User: The target is a YCII-related domain-containing protein.

Target sequence: MRFDQHTVVLLGRPDDPPELPLDAADRIQQAHLAHQAGLVEQGAVLAAGPFLDGDDPRFTGFAVLSVDPQMARELYANDPAVSAGQLVARVLSWQVPEGVLRFAEVPVPTAMLETASGD

Starting antibody Fv, with VH and VL each numbered sequentially: VH: EVQLVESGGGLVKPGGSLRLSCAASGFNISDYNMHWVRQTPEKRLEWVATILAVLDVTYFPDSVKGRFTISRDNAKNSLYLQMNSLRAEDTAVYYCARDGLSKETGQPVPFLVWGQGTTVTVSS VL: DIVMTQTPLSLSVTPGQPASISCKSSQRLEMLDELDRLNWYLQKPGQSPQLLIYYASNRFSGVPDRFSGSGSGTDFTLKISRVEAEDVGVYYCMQHKKAPYTFGGGTKVEIK

All structures and binding outcomes here are model predictions, and experiments might show something different.

How does a candidate with VH Val54Met and Lys103Gln fare?

Expert: VH Val54 rests against target Ile28 and Pro80, while VH Lys103 grazes target Gln70 and Glu74. Computed binding is about level, so the start remains the parent sequence. Methionine finds no stable partner and glutamine still skims Gln70, suggesting that the valine's packing is dispensable.

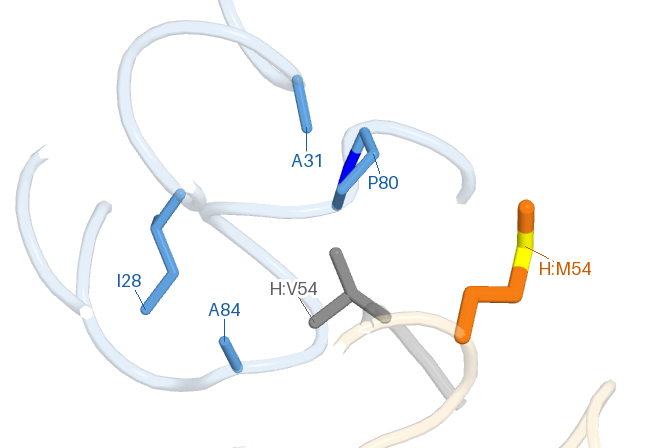
VH Val54Met near target Ile28 and Pro80, with the old side chain gray, the new one orange and target residues blue. Each close-up shows one of several predicted models, with close polar atoms joined by dashes; the text follows the consensus of the predictions, so the two can differ.

User: What about VH Tyr59Phe with Gly106Leu?

Expert: The tyrosine lies against target Pro18, and the glycine brushes target Arg73, Glu74 and Ala77. This candidate ranks lower and has no reliable predicted pose. Leucine may crowd the target helix, or the lost hydroxyl may matter.

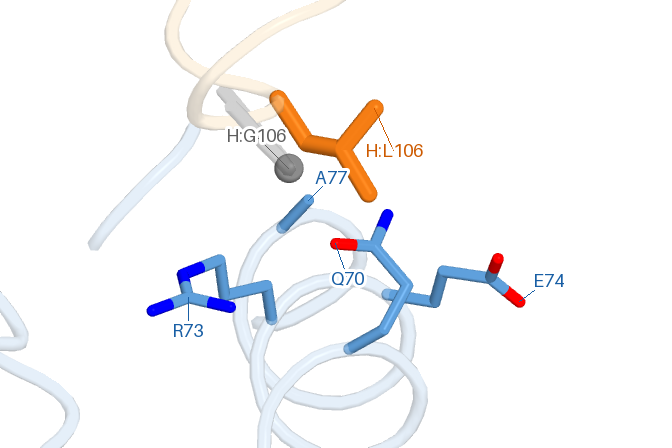
VH Gly106Leu beside target Arg73, Glu74 and Ala77.

User: And VL Leu32Ile with Glu34Asp?

Expert: In CDR-L1, the leucine contacts target Gly12, Phe59, Val88 and Arg90, and its backbone hydrogen-bonds to Arg90. The glutamate forms a salt bridge with that same arginine. The ranking hardly moves. Isoleucine meets target Arg58, Phe59 and Val88, and both polar links survive, probably because the mutations preserve hydrophobicity and charge.

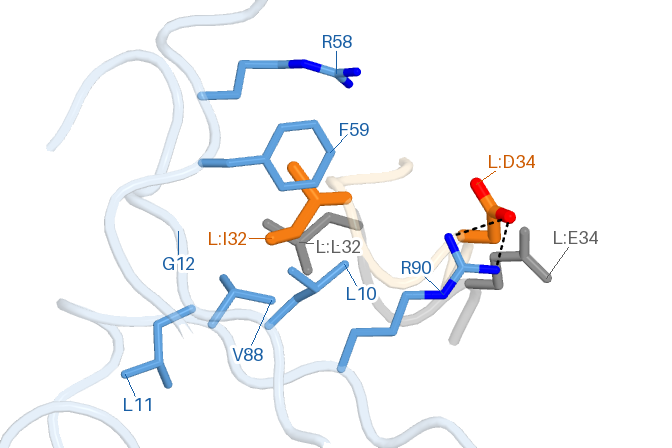
VL Leu32Ile and Glu34Asp with target Arg58, Phe59, Val88 and Arg90.

User: What does VL Asp33Asn do?

Expert: The aspartate sits against target Val88 and Arg90. Computed binding goes down sharply, and the complex is no longer confidently modelled. Asparagine is similar in size but neutral, so a negative charge near Arg90 probably matters, although no salt bridge is predicted for this aspartate.

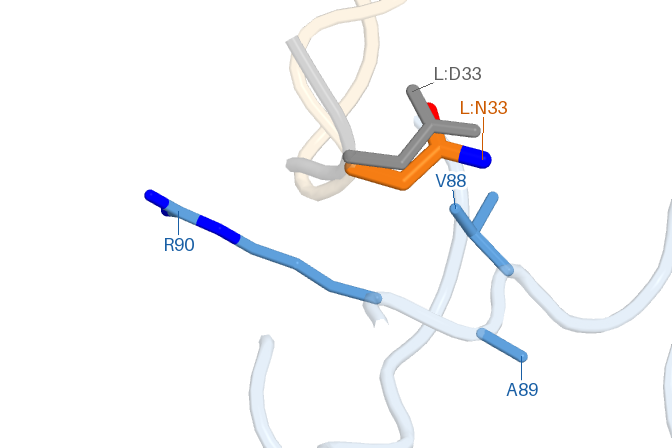
VL Asp33Asn, overlaid on the parent pose, near target Val88 and Arg90.

User: How about VL Asp33Pro with Glu34Thr?

Expert: Both acids contact target Arg90, and the aspartate also meets target Val88. The candidate ranks far lower, with no dependable pose. Removing two negative charges beside an arginine is a plausible cause, and proline could also distort the loop.

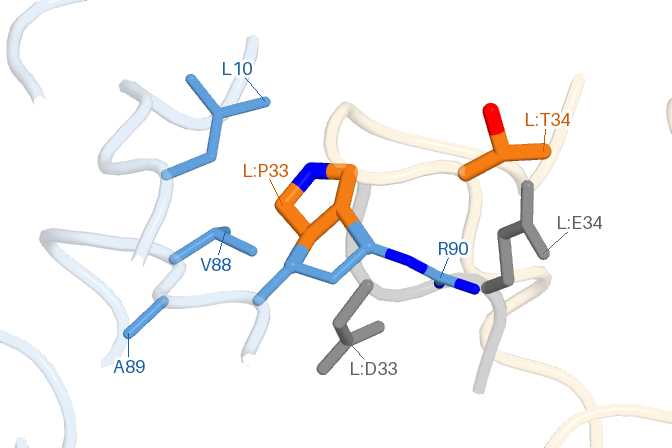
VL Asp33Pro and Glu34Thr near target Leu10, Val88 and Arg90.

User: What happens with VH Asn33Pro and Leu101Phe?

Expert: The asparagine, in CDR-H1, hydrogen-bonds to the backbone of target Ser83. The leucine, in CDR-H3, leans on target Ala77. Computed binding falls steeply, leaving the placement uncertain. Proline cannot make that hydrogen bond and phenylalanine may be too bulky, so either could be responsible.

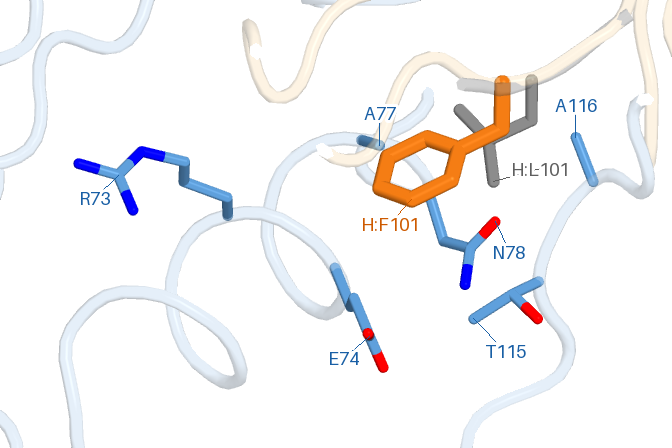
VH Leu101Phe near target Glu74, Ala77 and Asn78.

User: And VH Gln107Leu with Pro108Arg?

Expert: Both CDR-H3 residues make only glancing contacts, the glutamine with target Ala77, Val82 and Ala89, and the proline with target Ser83. Computed binding goes up greatly, and this becomes the parent sequence.

The new arginine hydrogen-bonds to the backbone of Ala77 and lies against Ala77 and Ser83, while leucine just reaches target Arg73. Arginine's long, hydrogen-donating side chain may anchor the loop, but the two mutations are not tested separately.

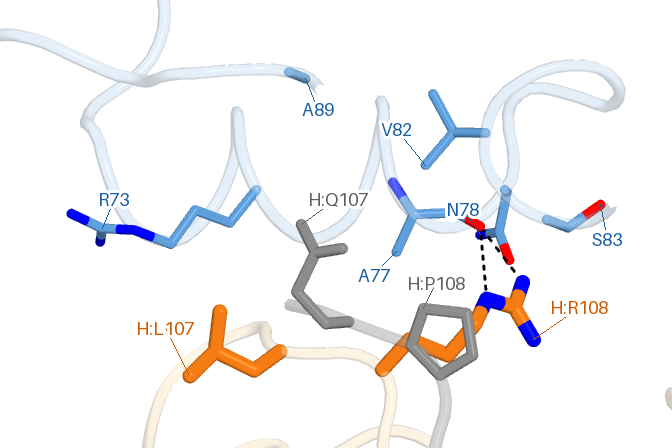
VH Gln107Leu and Pro108Arg with target Arg73, Ala77 and Ser83.

User: What does VH Leu101Ile do?

Expert: In this parent sequence, the leucine only skims target Glu74 and Ala77. The candidate ranks higher, and the mutation is carried forward. Isoleucine settles against Ala77, and VH Leu107 now presses on target Arg73. Branching closer to the backbone may fit this helical surface better.

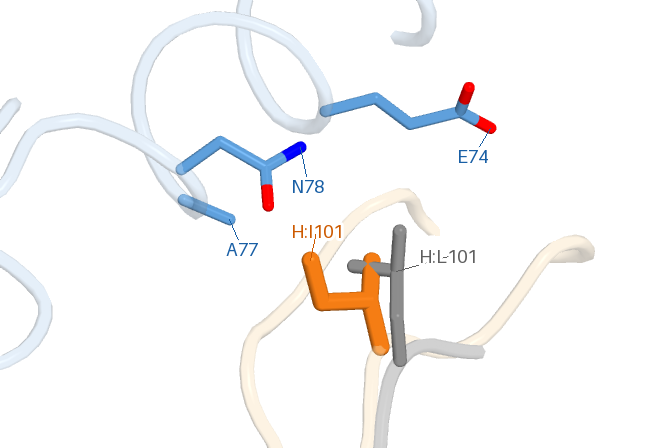
VH Leu101Ile beside target Glu74, Ala77 and Asn78.

User: How about VL Asp33Asn with Tyr101His?

Expert: The aspartate still contacts target Val88 and Arg90, while the CDR-L3 tyrosine grazes target Pro18. Computed binding drops a long way, and no trustworthy pose emerges. VL Asp33Asn caused a large loss alone, so it could account for this one.

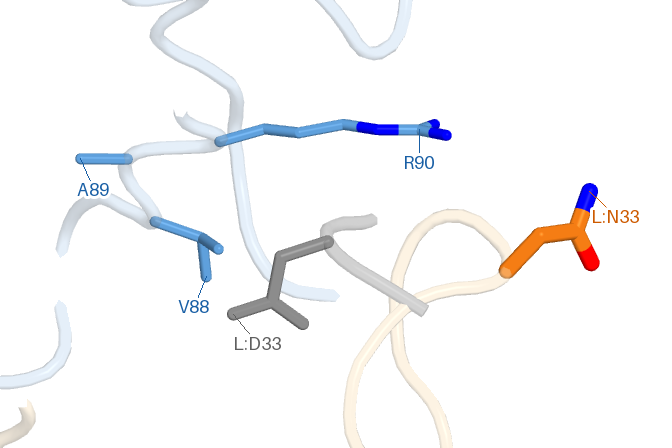
VL Asp33Asn, superimposed on the parent pose, beside target Val88, Ala89 and Arg90.

User: And VH Lys103Asn with VL Tyr101Val?

Expert: The lysine's backbone now hydrogen-bonds to target Gln70, and the tyrosine lightly touches target Pro18. This pair ranks lower. Asparagine keeps the backbone bond, but valine has no lasting contact, and VL Met31 loses target Val88. The aromatic ring may support neighbouring loops, though the contacts do not settle the cause.

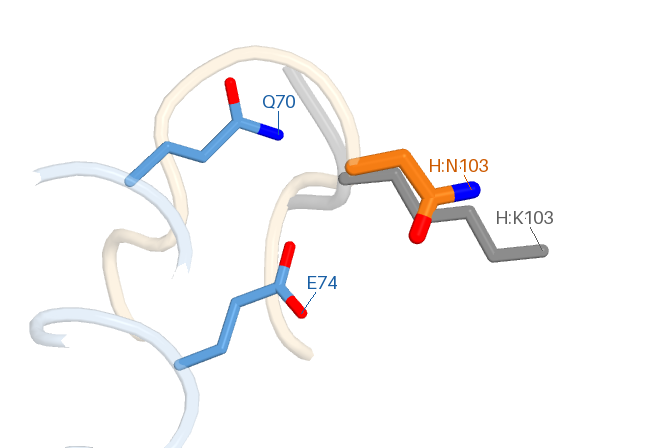
VH Lys103Asn near target Gln70 and Glu74.

User: What about VH Thr105Tyr with VL Leu32Thr?

Expert: VH Thr105 brushes target Gln70 and Arg73. VL Leu32 nestles among target Gly12, Arg13, Arg58 and Phe59, with its backbone bonded to target Arg90. The candidate ranks much lower and cannot be placed with confidence. A small polar residue may underfill the leucine's site, or tyrosine may crowd the helix.

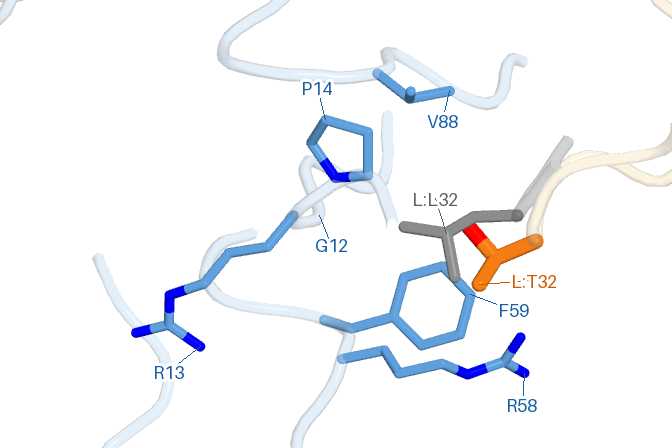
VL Leu32Thr, overlaid on the parent pose, among target Gly12, Arg13, Arg58 and Phe59.

User: What does VL Glu34Asp do alone?

Expert: The glutamate lies along target Arg90 and pairs with its charge. Computed binding is essentially unchanged, so the parent sequence stays. Aspartate gives up the packing but retains the salt bridge, suggesting that side-chain length matters little here.

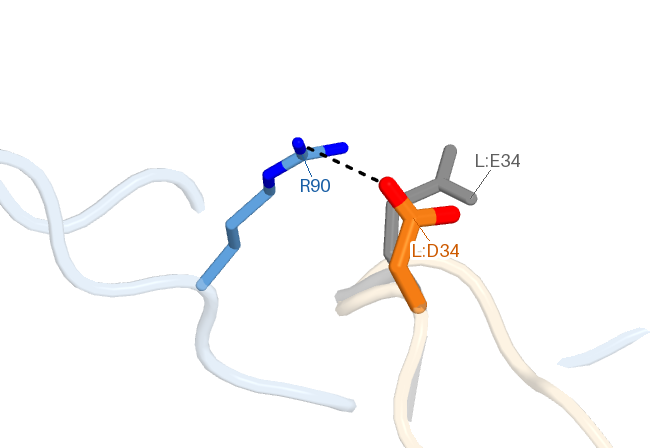
VL Glu34Asp beside target Arg90.

User: And VH Leu55Gly with Lys103Ser?

Expert: The CDR-H2 leucine covers target Ala24, Arg27 and Ile28, and the lysine's backbone bonds to target Gln70. The candidate ranks about equally and is not carried forward. Glycine makes a backbone hydrogen bond to Arg27, perhaps offsetting the lost packing. Serine keeps the Gln70 bond, which needs no particular side chain.

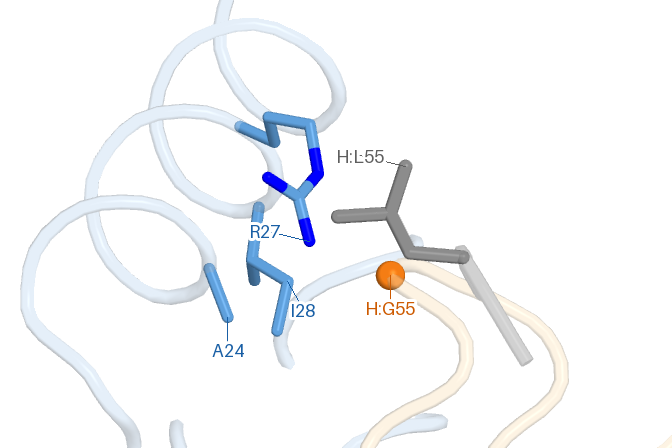
VH Leu55Gly near target Ala24, Arg27 and Ile28.

User: How do VL Glu30Asp and Leu32Trp fare?

Expert: The glutamate has no consistent partner. The leucine contacts target Gly12, Arg13, Arg58 and Phe59, plus Arg90 through a backbone bond. Computed binding goes up, making this the parent sequence.

Tryptophan spreads across target Leu10, Leu11, Gly12, Arg58, Phe59, Val88 and Arg90, keeps the backbone bond and adds a hydrogen bond to the backbone of Arg13. Its broad ring and NH group seem well suited to this site. The new aspartate grazes target Asp15, which VL Met31 and Lys97 now also lie against.

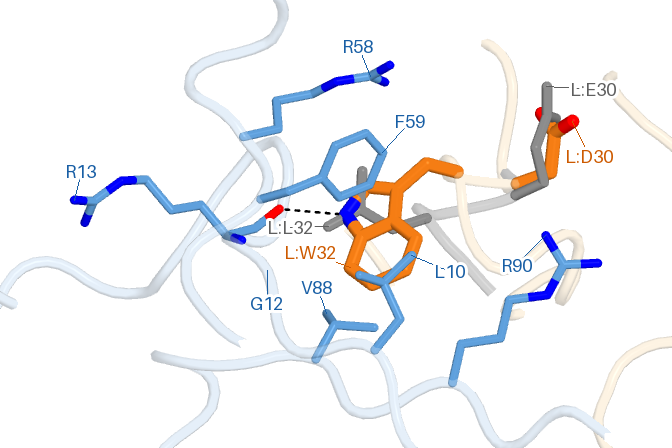
VL Glu30Asp and Leu32Trp with target Leu10, Arg13, Phe59 and Arg90.

User: What about VH Leu107Ser with VL Asp33Asn?

Expert: The leucine rests on target Arg73, and the aspartate on target Val88 and Arg90. This candidate ranks far lower, with an unresolved pose. Losing the aspartate's charge could again be enough, so serine's own effect is unclear.

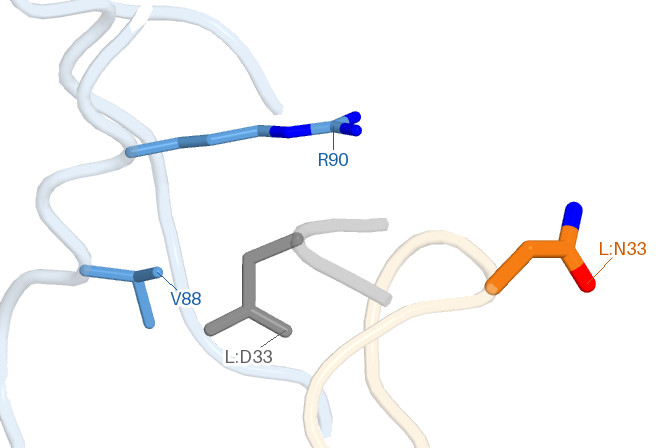
VL Asp33Asn, laid over the parent pose, with target Val88 and Arg90.

User: And VL Trp32Leu?

Expert: The tryptophan spans target Leu10 to Gly12, Arg58, Phe59, Val88 and Arg90, and bonds to the target's Arg13 backbone. Computed binding goes down. Leucine retains only Gly12, Arg58, Phe59 and the backbone bond to Arg90. Because VL Asp30 stays in place, this isolates a benefit from tryptophan, probably its wider packing and extra hydrogen bond.

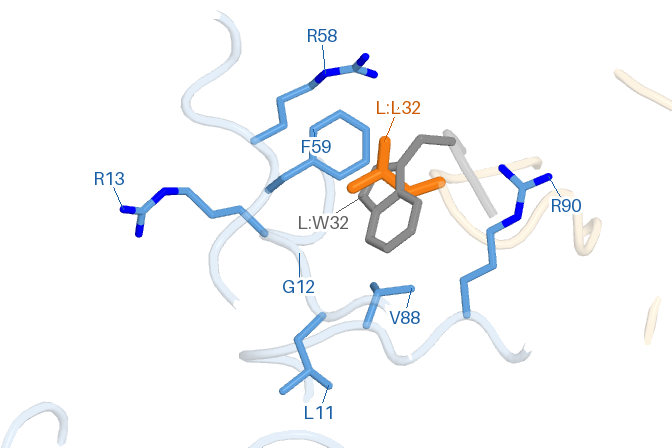
VL Trp32Leu among target Gly12, Arg13, Arg58, Phe59 and Arg90.

User: Which candidate ranks highest overall?

Expert: The one carrying VH Leu101Ile, Gln107Leu and Pro108Arg with VL Glu30Asp and Leu32Trp, which ranks far above the start and has a confidently predicted interface.

Its sequence: VH: EVQLVESGGGLVKPGGSLRLSCAASGFNISDYNMHWVRQTPEKRLEWVATILAVLDVTYFPDSVKGRFTISRDNAKNSLYLQMNSLRAEDTAVYYCARDGISKETGLRVPFLVWGQGTTVTVSS VL: DIVMTQTPLSLSVTPGQPASISCKSSQRLDMWDELDRLNWYLQKPGQSPQLLIYYASNRFSGVPDRFSGSGSGTDFTLKISRVEAEDVGVYYCMQHKKAPYTFGGGTKVEIK

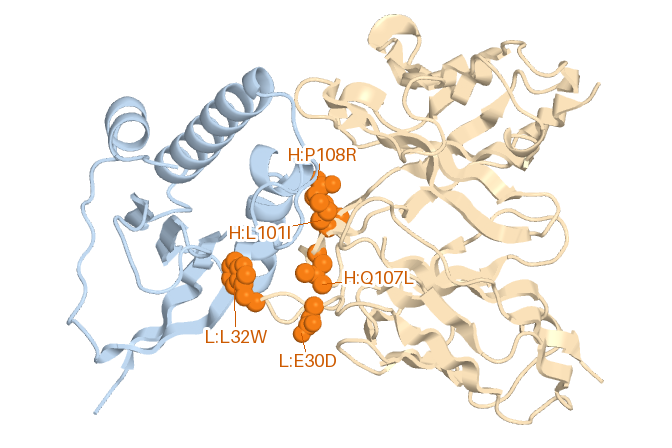
The whole final complex, with the target pale blue, the binder pale orange and side chains that differ from the start as orange spheres.

User: What does this target want from a binder?

Expert: The predictions favor two main contact regions. In CDR-L1, they favor tryptophan at VL 32 against the target's strands and Phe59, aspartate at VL 33, and either acid at VL 34 beside target Arg90. In CDR-H3, they favor isoleucine at VH 101 and the pairing of VH Leu107 with Arg108, along target Arg73, Ala77 and Ser83. Supporting links join VH Asn33 to target Ser83 and VL Lys97 to target Asp15, while VH 54, 55 and 103 appear more tolerant.

The clearest things to avoid are neutralizing VL Asp33 and shrinking VL Trp32. Paired mutations also argue, less directly, against bulkier residues at VH 101, 105 or 106, proline at VH 33, and replacing VH Tyr59 or VL Tyr101.